Side-chain chemistry at an antibody interface with a DUF7296 protein

This site on the DUF7296 domain-containing protein from Bacillales poses a mixed chemical problem. A glycine-rich loop offers mostly backbone, a cysteine-rich stretch offers a compact nonpolar surface, and glutamates lie among exposed aromatic rings. A binder has to satisfy all three at once. Every structure and outcome here is computed, not measured.

Target sequence: MSLKYYTAHQNNSGGYFIQNNDVRETVIIQANNVEDALKKLEMITEDYSEYCPCCGERWSEYWDDEDGTEQPMIYGENVYETSPTMFRESAIIYHADGRKEIVVHESKGDI

Starting antibody Fv: VH: QVQLQQSGPELVKPGVSVKISCKASGYTFTDYSNYWVKQRPGQGLEWIGWISPRNGGTKYNEKFKGKATLTADTSSSTASMQLSSLTSEDSAVYFCARVGFDEKPYWGQGTSVTVSS VL: DIVLTQSPASLAVSLGQRATISCRASESFKLLFSKPVNWYQQKPGQPPKLLIYRADKLQSGIPARFSGSGSRTDFTLTINPVEADDVATYYCQQAPNGLSTFGSGTKLEIK

This is the structural model for those sequences.
């Protein structure tokens, strides 16, 4: 079985992002297939599930890539090479072995 | 007593820009997004975009990219929309709303923009 | 992009009768699962008013004669019985991944 990474996001439509040890703006899940990734995402976000009638769910209704990626990615960029923005300062990776890894994005050209 | 007070009607000539304000009161401004809708006379609702005052995050309807610019000023609890390069197609009532998770939307009274050729 | 198709564009209903308004959502290959619609009422000179969210949930303060049903791509707003205060235009709406869209609207009149 080939493990792949599946990337989901919080929607900013509800006014703010939840940032803690469980969730970040971006949640990346390592799983055997997209169905397993969805089950894991639902478990991770269960306590953070909210709905805005005008603007939708707190959690994205799309994966960045529903076929999964060989490395943890955000919008086609490697998570470890992603530059921070005011909306995307960190991600959390749920590895298949059970590790949670918070990746704080670094500005390009740091010395 | 959530209130959104929109700025008054605008009568403007083609080619200029206009800024519509939406002043919030009765709630914590940075806990909710500001949501903007266009409605031409006798026509349906068109979503323009939303902005989060907390972090400046936005999303736009693709049709309004380059036409509308959303901003939020936390010191005055005011969300604003600038419409650029106005044409007769921009003549409409524009609504703002406070939107948030597990909350019904709260709407402003609307701002009429008339672009007179 | 998601397209919401409402039908009919207008209808006239006798007081005390049932009104039925349909909304069909296009599907996108990007959606993880079907997304329910919301229903709004708008009277001339007023902002929209939320009636139904998540396809079938009645918003607080809305009379029980309003109801919603449907799933996946086909959704229905029902008003039973129709009262004079229900003369308005009705919109379905979705916000998949924070990208909101409205149906074209249905004007309800009393005949």
């Amino acid at each position: 079985m080939s493990l792949k990474y599946y990337t989901a996001h919080q929607n900013n439509s509800g006014g703010y992002f939840i940032q803690n040890n469980d969730v970040r703006e971006t949640v990346i899940i390592q799983a055997n297939n997209v169905e397993d990734a969805l089950k894991k995402l639902e478990m991770i976000t269960e306590d953070y599930s909210e709905y805005c009638p005008c603007c939708g769910e707190r959690w994205s209704e799309y994966w960045d890539d529903e076929d999964g990626t060989e490395q943890p990615m955000i919008y086609g960029e490697n998570v470890y090479e992603t530059s921070p923005t005011m909306f995307r300062e960190s991600a959390i990776i749920y590895h298949a072995d059970g590790r949670k890894e918070i990746v704080v994005h670094e500005s390009k050209g740091d010395i | 007593q959530v209130q959104l007070q929109q700025s008054g009607p605008e009568l403007v000539k083609p080619g200029v820009s206009v800024k519509i304000s939406c002043k919030a009161s009765g709630y914590t401004f940075t806990d909710y997004s500001n949501y903007w809708v266009k409605q031409r006379p006798g026509q349906g609702l068109e979503w323009i975009g939303w902005i989060s005052p907390r972090n400046g995050g936005t999303k736009y309807n693709e049709k309004f990219k380059g036409k509308a610019t959303l901003t939020a000023d936390t010191s005055s609890s005011t969300a604003s929309m600038q419409l650029s390069s106005l044409t007769s197609e921009d003549s409409a009532v524009y609504f703002c709303a406070r939107v948030g998770f597990d909350e019904k939307p709260y709407w402003g009274q609307g701002t009429s923009v008339t672009v007179s050729s | 992009d998601i397209v919401l198709t409402q039908s009919p564009a207008s209808l006239a209903v006798s007081l005390g009768q049932r009104a039925t308004i349909s909304c069909r959502a296009s599907e996108s290959f990007k959606l993880l699962f079907s997304k329910p619609v919301n229903w709004y009422q708008q009277k001339p000179g007023q902002p929209p008013k939320l009636l139904i969210y998540r396809a079938d949930k009645l918003q607080s303060g809305i009379p029980a004669r309003f109801s919603g049903s449907g799933s996946r791509t086909d959704f229905t707003l029902t008003i039973n019985p129709v009262e004079a205060d229900d003369v308005a235009t009705y919109y379905c709406q979705q916000a998949p991944n924070g990208l909101s869209t409205f149906g074209s609207g249905t004007k309800l009149e009393i005949k």

Numbering runs sequentially along each chain, and binder residues are marked heavy or light.

Step 1. Heavy Asn55, which hydrogen-bonds to target Asn12 and rests on Phe87, goes to Asp, and light Pro96, which grazes target Glu61, goes to Ile. The variant is predicted to bind better and becomes the current lead. Asp55 keeps both contacts, Ile96 brushes target Cys55, Glu61 and Tyr62, and light Phe29 now meets target Tyr62. A carboxylate may accept the hydrogen bond more strongly, but either substitution could be responsible.

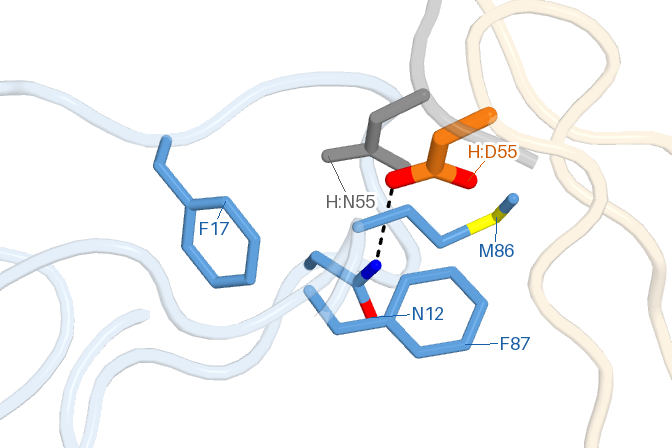
Heavy Asn55 to Asp beside target Asn12 and Phe87, with the old side chain gray, the new one orange and target residues blue. Here and below, any dashes link polar atoms that lie close in one sampled model; a bond that most other predictions lack is treated as absent in the text.

Step 2. The substitutions are heavy Ser33 to Thr, heavy Tyr35 to Gln and light Ala95 to Arg. The old residues respectively bond to the backbone of target Ser13, lie against Cys54 and touch Cys55. Predicted binding is far weaker, so the lead stands. No reliable pose emerges to explain this, although polar side chains may suit the cysteine surface poorly.

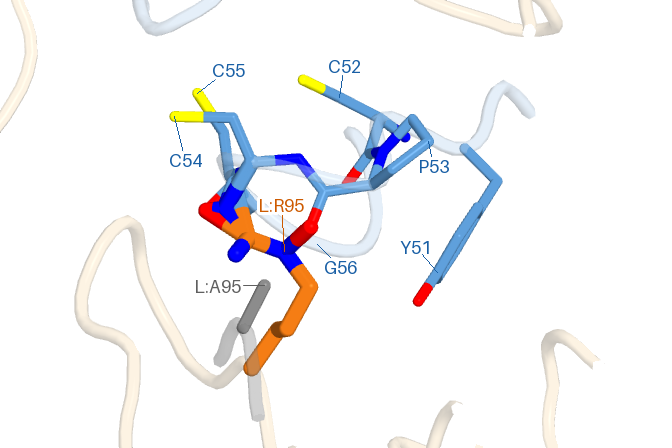
Light Ala95 to Arg near target Cys54, Cys55 and Gly56.

Step 3. Heavy Tyr32, skimming target Gly14, becomes Thr; heavy Ser52, skimming target Asn12 and Gly15, becomes Asn; and light Phe33, against target Glu57 and Trp59, becomes Arg. This design outperforms the lead in silico and replaces it. Asn52 bonds to both the side chain and backbone of target Asn12, while Arg33 bonds to the backbone from Trp59 to Glu61. Satisfying these exposed polar groups plausibly explains the gain.

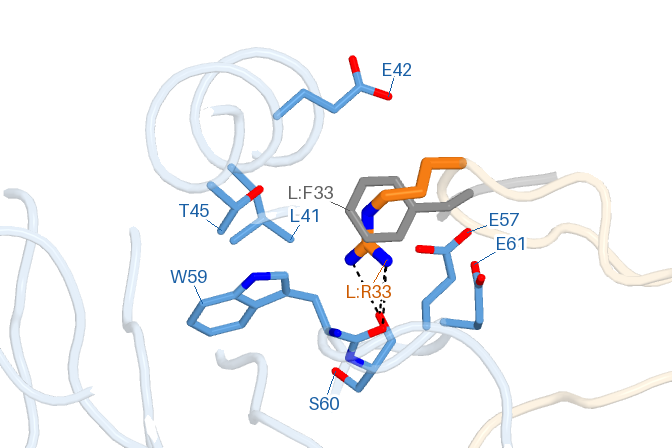
Light Phe33 to Arg among target Glu57, Trp59, Ser60 and Glu61.

Step 4. Heavy Gly57 goes to Asp, light Gln59 to Glu and light Leu99 to Arg. Only Leu99 has a contact beforehand, a faint one with target Cys55. Predicted affinity increases, and all three are carried forward. Asp57 bonds to target Asn12 and meets Phe87, and heavy Arg54 also reaches Asn12. The light-chain substitutions add no contacts, so the network around Asn12 is the likeliest explanation, though it is not isolated.

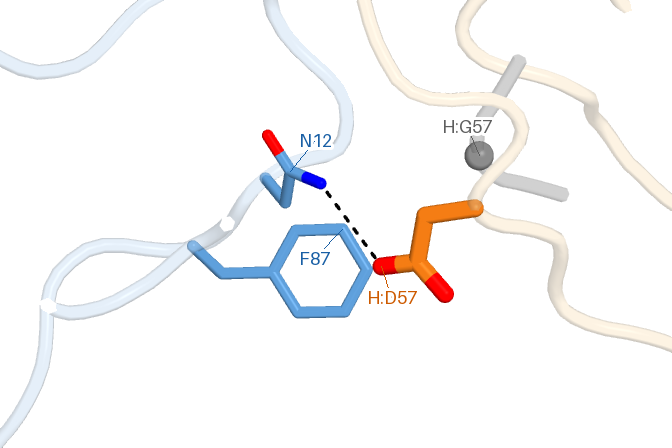
Heavy Gly57 to Asp with target Asn12 and Phe87.

Step 5. Light Arg54 to Lys is paired with light Gln93 to Arg. Arg54 forms a salt bridge with target Glu57, lies on Tyr51 and bonds to the Ser49 backbone; Gln93 bonds to the target Cys54 backbone. The variant is far less likely to bind, by the model, and is dropped. Lys54 retains the salt bridge, but both bonds to backbone vanish, suggesting that charge alone is insufficient.

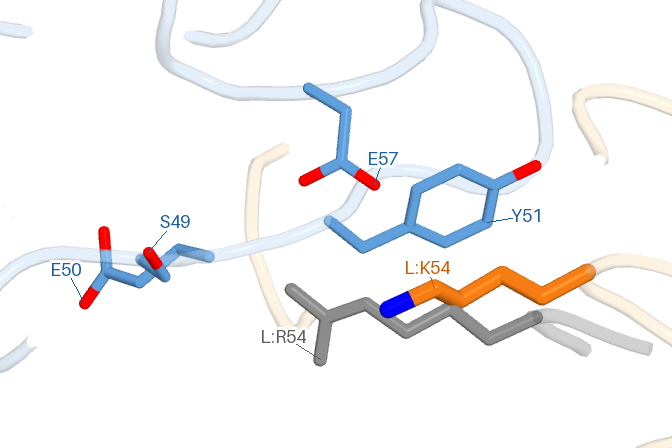
Light Arg54 to Lys with target Ser49, Tyr51 and Glu57.

Step 6. Heavy Ser33, bonded to the target Ser13 backbone, becomes Asp, and light Ile96, on target Glu61, becomes Leu. The pair underperforms in silico and is set aside. Asp33 bonds to the Ser13 side chain instead, Leu96 makes only glancing contacts, and heavy Trp50 and Arg54 lose target Asn12. A larger, charged group may disturb the fit to this loop.

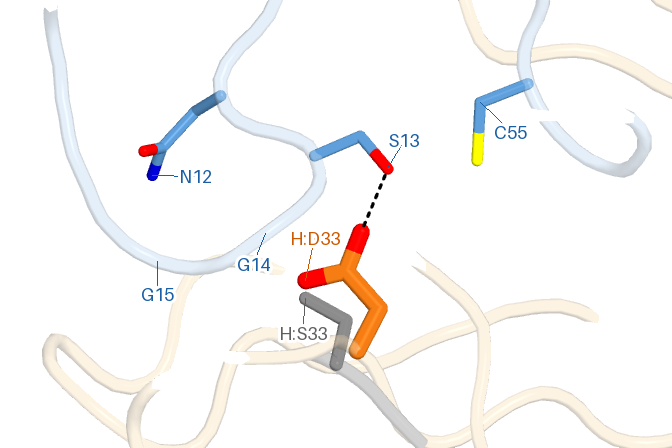
Heavy Ser33 to Asp beside target Asn12 through Gly15.

Step 7. Heavy Phe101 goes to Trp, light Lys30 to Ala and light Ile96 to Leu. Phe101 sits among target Asn11, Gly14, Glu50 to Cys52, Glu57 and Arg58; Lys30 pairs with target Glu66, and Ile96 touches Glu61. Predicted binding is about the same, and the lead is unchanged. Trp101 adds packing and a backbone bond with target Tyr16, while the Glu66 salt bridge disappears. Gain and loss may cancel.

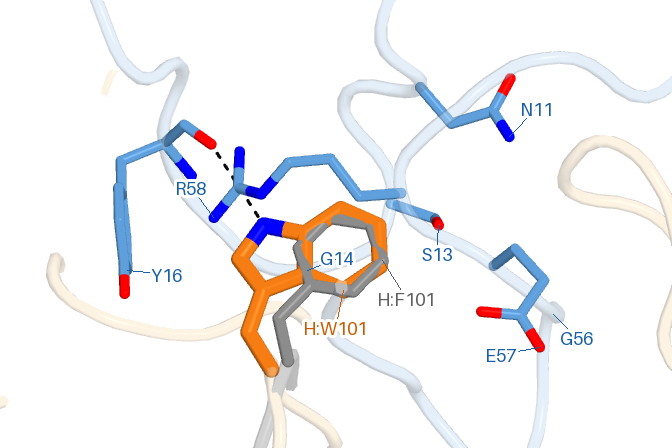
Heavy Phe101 to Trp among target Asn11, Gly14, Tyr16 and Arg58.

Step 8. Heavy Trp50, covering target Asn12 and Ser13, becomes Thr; heavy Phe101, in its pocket, becomes Ala; and light Leu31, on target Glu61, becomes Trp. Predicted affinity decreases sharply, and none is kept. Thr50 loses touch, Ala101 reaches only target Glu50, and Trp31 meets target Val34 instead. Several bonds to target Asn12 also go. Removing two aromatic rings probably leaves the interface poorly filled.

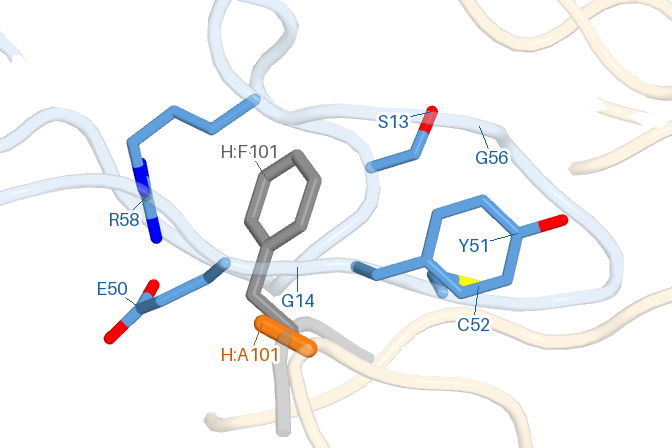
Heavy Phe101 to Ala with target Gly14, Glu50, Tyr51 and Arg58.

Step 9. The substitutions are heavy Thr32 to Ala, heavy Ser33 to Thr and light Ser100 to Asp. Thr32 grazes target Gly14 and Gly15, and the serines bond to the backbone of target Ser13 and Cys54, respectively. The variant is predicted to bind far worse and is discarded. There is no dependable pose to interpret. Thr33 also appears in step 2, which casts suspicion on it without proving anything.

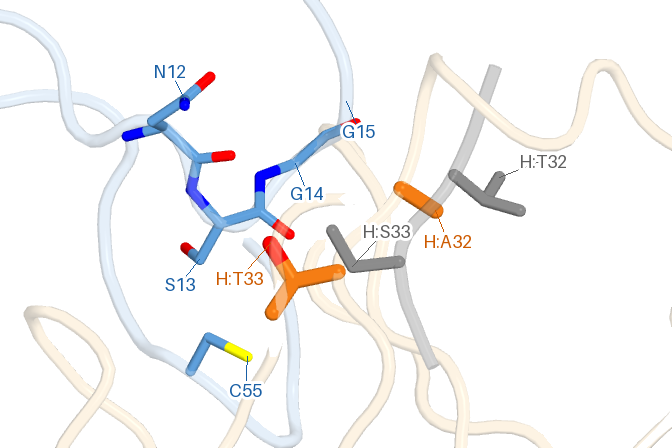
Heavy Ser33 to Thr and Thr32 to Ala near target Ser13, Gly14 and Gly15, with the variant laid onto the earlier design's pose.

Step 10. Light Phe29, brushing target Glu61 and Tyr62, becomes His, and light Ala95, on target Cys55, becomes Tyr. Predicted binding is probably weaker, so the lead stays. Tyr95 gains bonds to target Ser13 and the Cys55 backbone, but His29 loses contact and light Gly98 gives up its own bond to Cys55. The larger ring may displace its neighbours.

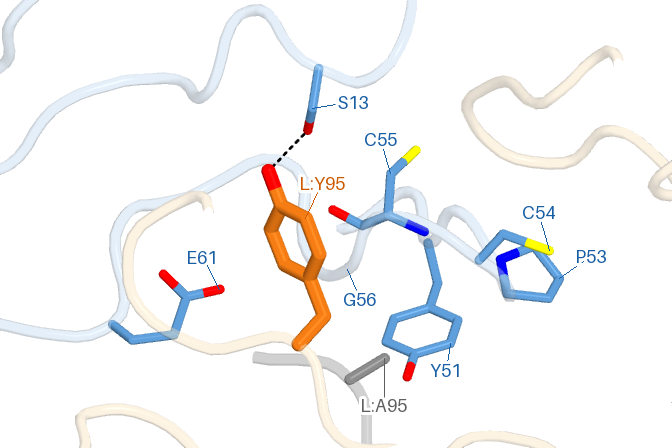
Light Ala95 to Tyr with target Ser13, Cys55 and Gly56.

Step 11. Heavy Asn52 goes to Tyr, heavy Asp102 to Pro and light Ser34 to Ala. These hydrogen-bond to target Asn12, the Tyr51 backbone and Glu61, respectively. The design underperforms badly in silico and is not kept. All those bonds disappear, although Tyr52 finds the target Gly15 backbone. Proline lacks an amide hydrogen, which may help explain why position 102 disengages.

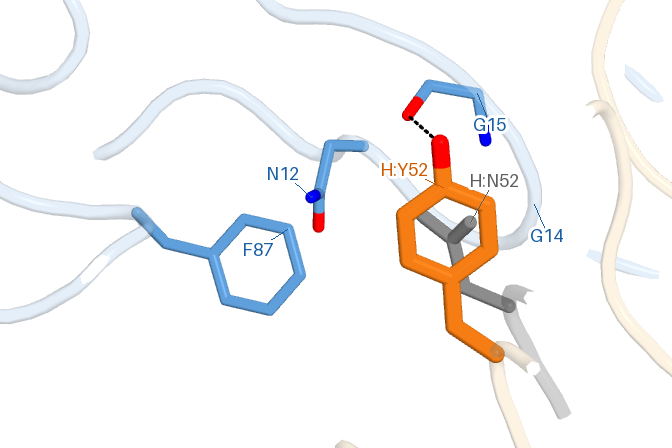
Heavy Asn52 to Tyr with target Asn12, Gly14 and Gly15.

Step 12. Heavy Phe101, in the pocket between target Gly14 and Arg58, becomes Trp, and light Ala55, without a steady contact, becomes Thr. The variant is more likely to bind, by the model, and takes over as the current lead. Trp101 again reaches target Tyr16, while Thr55 stays clear. The indole's extra surface and hydrogen-bond donor are the probable benefit, this time with light Lys30 and Ile96 retained.

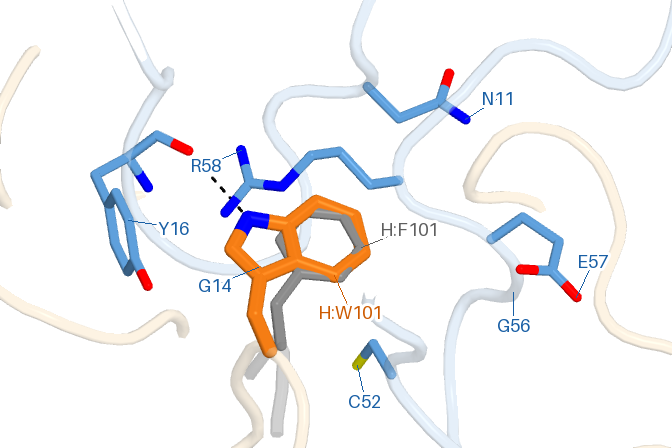
Heavy Phe101 to Trp with target Gly14, Tyr16, Cys52 and Arg58.

Step 13. Heavy Arg54, now skimming target Gly15 and Tyr16, becomes Tyr; heavy Asp102, on target Glu50 and Tyr51, becomes Asn; and light Ala95, on target Cys55, becomes Gly. Predicted affinity decreases, and the lead holds. Asn102 preserves its contacts and Tyr54 barely engages. Gly95 trades its packing for a backbone bond to target Gly56, and light Ser100 loses target Cys54. A looser fit at the cysteines may be the cost.

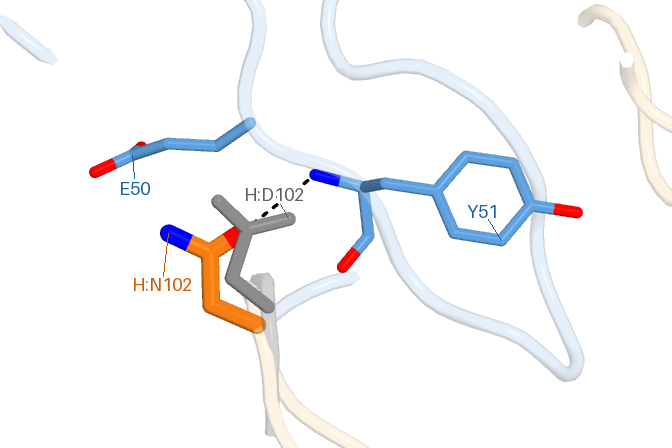
Heavy Asp102 to Asn beside target Glu50 and Tyr51.

Step 14. Heavy Trp101 returns to Phe, light Arg33 goes to Ser and light Ile96 returns to Pro. Trp101 reaches target Tyr16, Arg33 engages Thr45, Glu57 and Trp59, and Ile96 touches Glu61 and Tyr62. Predicted binding is much weaker, and the variant is dropped. Phe101 loses Tyr16, Ser33 only grazes target Glu42, and Pro96 loses Tyr62. Light-chain bonds to the target backbone also break, so the damage is probably shared.

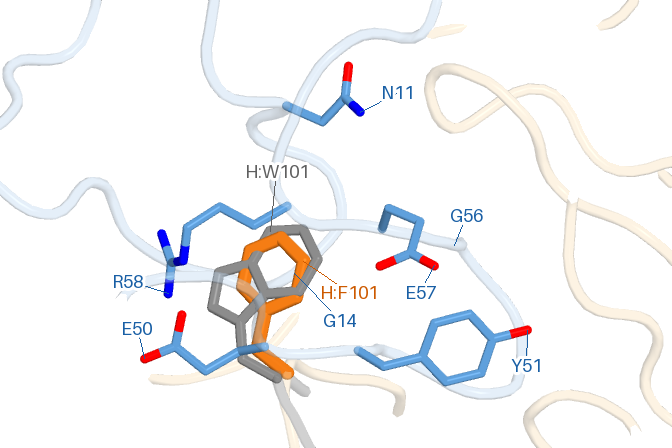
Heavy Trp101 to Phe with target Gly14, Tyr51 and Arg58.

Step 15. Heavy Gly100, lightly touching target Gly14 and Tyr51 to Pro53, becomes Arg, and light Ile96, on target Glu61 and Tyr62, becomes Val. The design is predicted to bind worse, leaving the lead in place. Val96 keeps both partners, Arg100 meets target Tyr16, and heavy Asn52 no longer rests on target Gly15. These small shifts do not clearly explain the result.

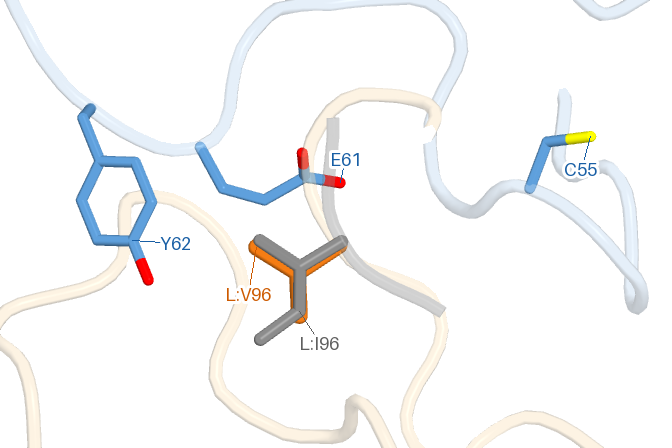
Light Ile96 to Val with target Cys55, Glu61 and Tyr62.

Step 16. Heavy Asp55 goes to Gln, light Leu32 to Val and light Arg54 to Trp. Asp55 bonds to target Asn12, Leu32 nestles among target Leu38 and Glu61 to Trp63, and Arg54 pairs with target Glu57. Predicted affinity decreases greatly, and none is retained. Gln55 shifts to target Phe17, Val32 merely brushes Glu42, and Trp54 keeps a hydrogen bond to Glu57 but no salt bridge. Weakening three separate anchors likely accounts for the drop.

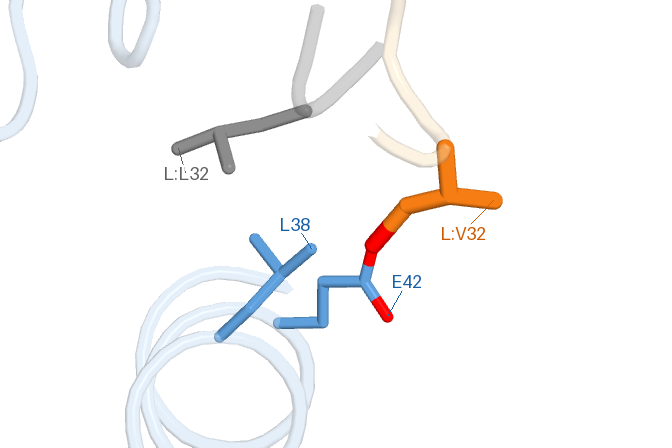
Light Leu32 to Val near target Leu38 and Glu42, with the old binder laid onto the new pose.

The best design is the lead from step 12, which combines the substitutions of steps 1, 3, 4 and 12. It is predicted to bind far better than the starting antibody, with a confidently modelled interface.

Final sequence: VH: QVQLQQSGPELVKPGVSVKISCKASGYTFTDTSNYWVKQRPGQGLEWIGWINPRDGDTKYNEKFKGKATLTADTSSSTASMQLSSLTSEDSAVYFCARVGWDEKPYWGQGTSVTVSS VL: DIVLTQSPASLAVSLGQRATISCRASESFKLLRSKPVNWYQQKPGQPPKLLIYRTDKLESGIPARFSGSGSRTDFTLTINPVEADDVATYYCQQAINGRSTFGSGTKLEIK

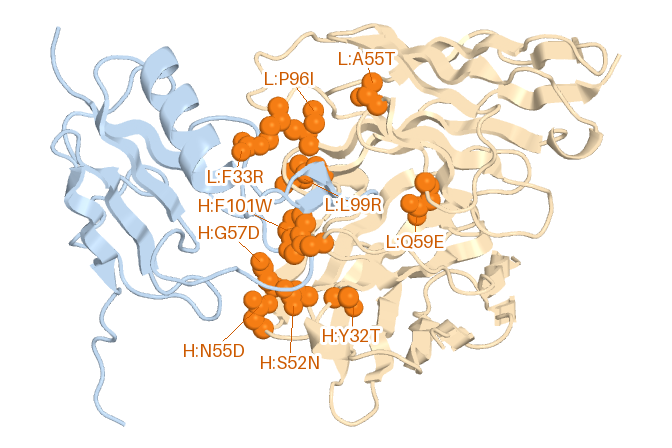
The whole final complex, with the target pale blue, the binder pale orange and side chains that differ from the start as orange spheres.

The predictions favor the following pattern, though no substitution is tested alone. Target Asn12 wants compact hydrogen-bonding partners, here heavy Asn52, Asp55 and Asp57, with heavy Trp50 alongside and Ser33 on the neighbouring backbone. The central pocket wants a large aromatic at heavy 101, preferably Trp, while heavy 102 pairs with the target Tyr51 backbone. The cysteine stretch suits nonpolar contact from heavy Tyr35, heavy Val99 and light Ala95, plus hydrogen bonds from light Gln93 and Ser100. Around target Glu57, arginines at light 33 and 54 supply reach and hydrogen-bond donors, and light Leu32 and Ile96 cover target Glu61 and Tyr62. The predictions argue against shrinking the aromatic anchors, enlarging heavy Ser33 or Gly100, changing the size of light Ala95, and giving up hydrogen bonds to the target backbone.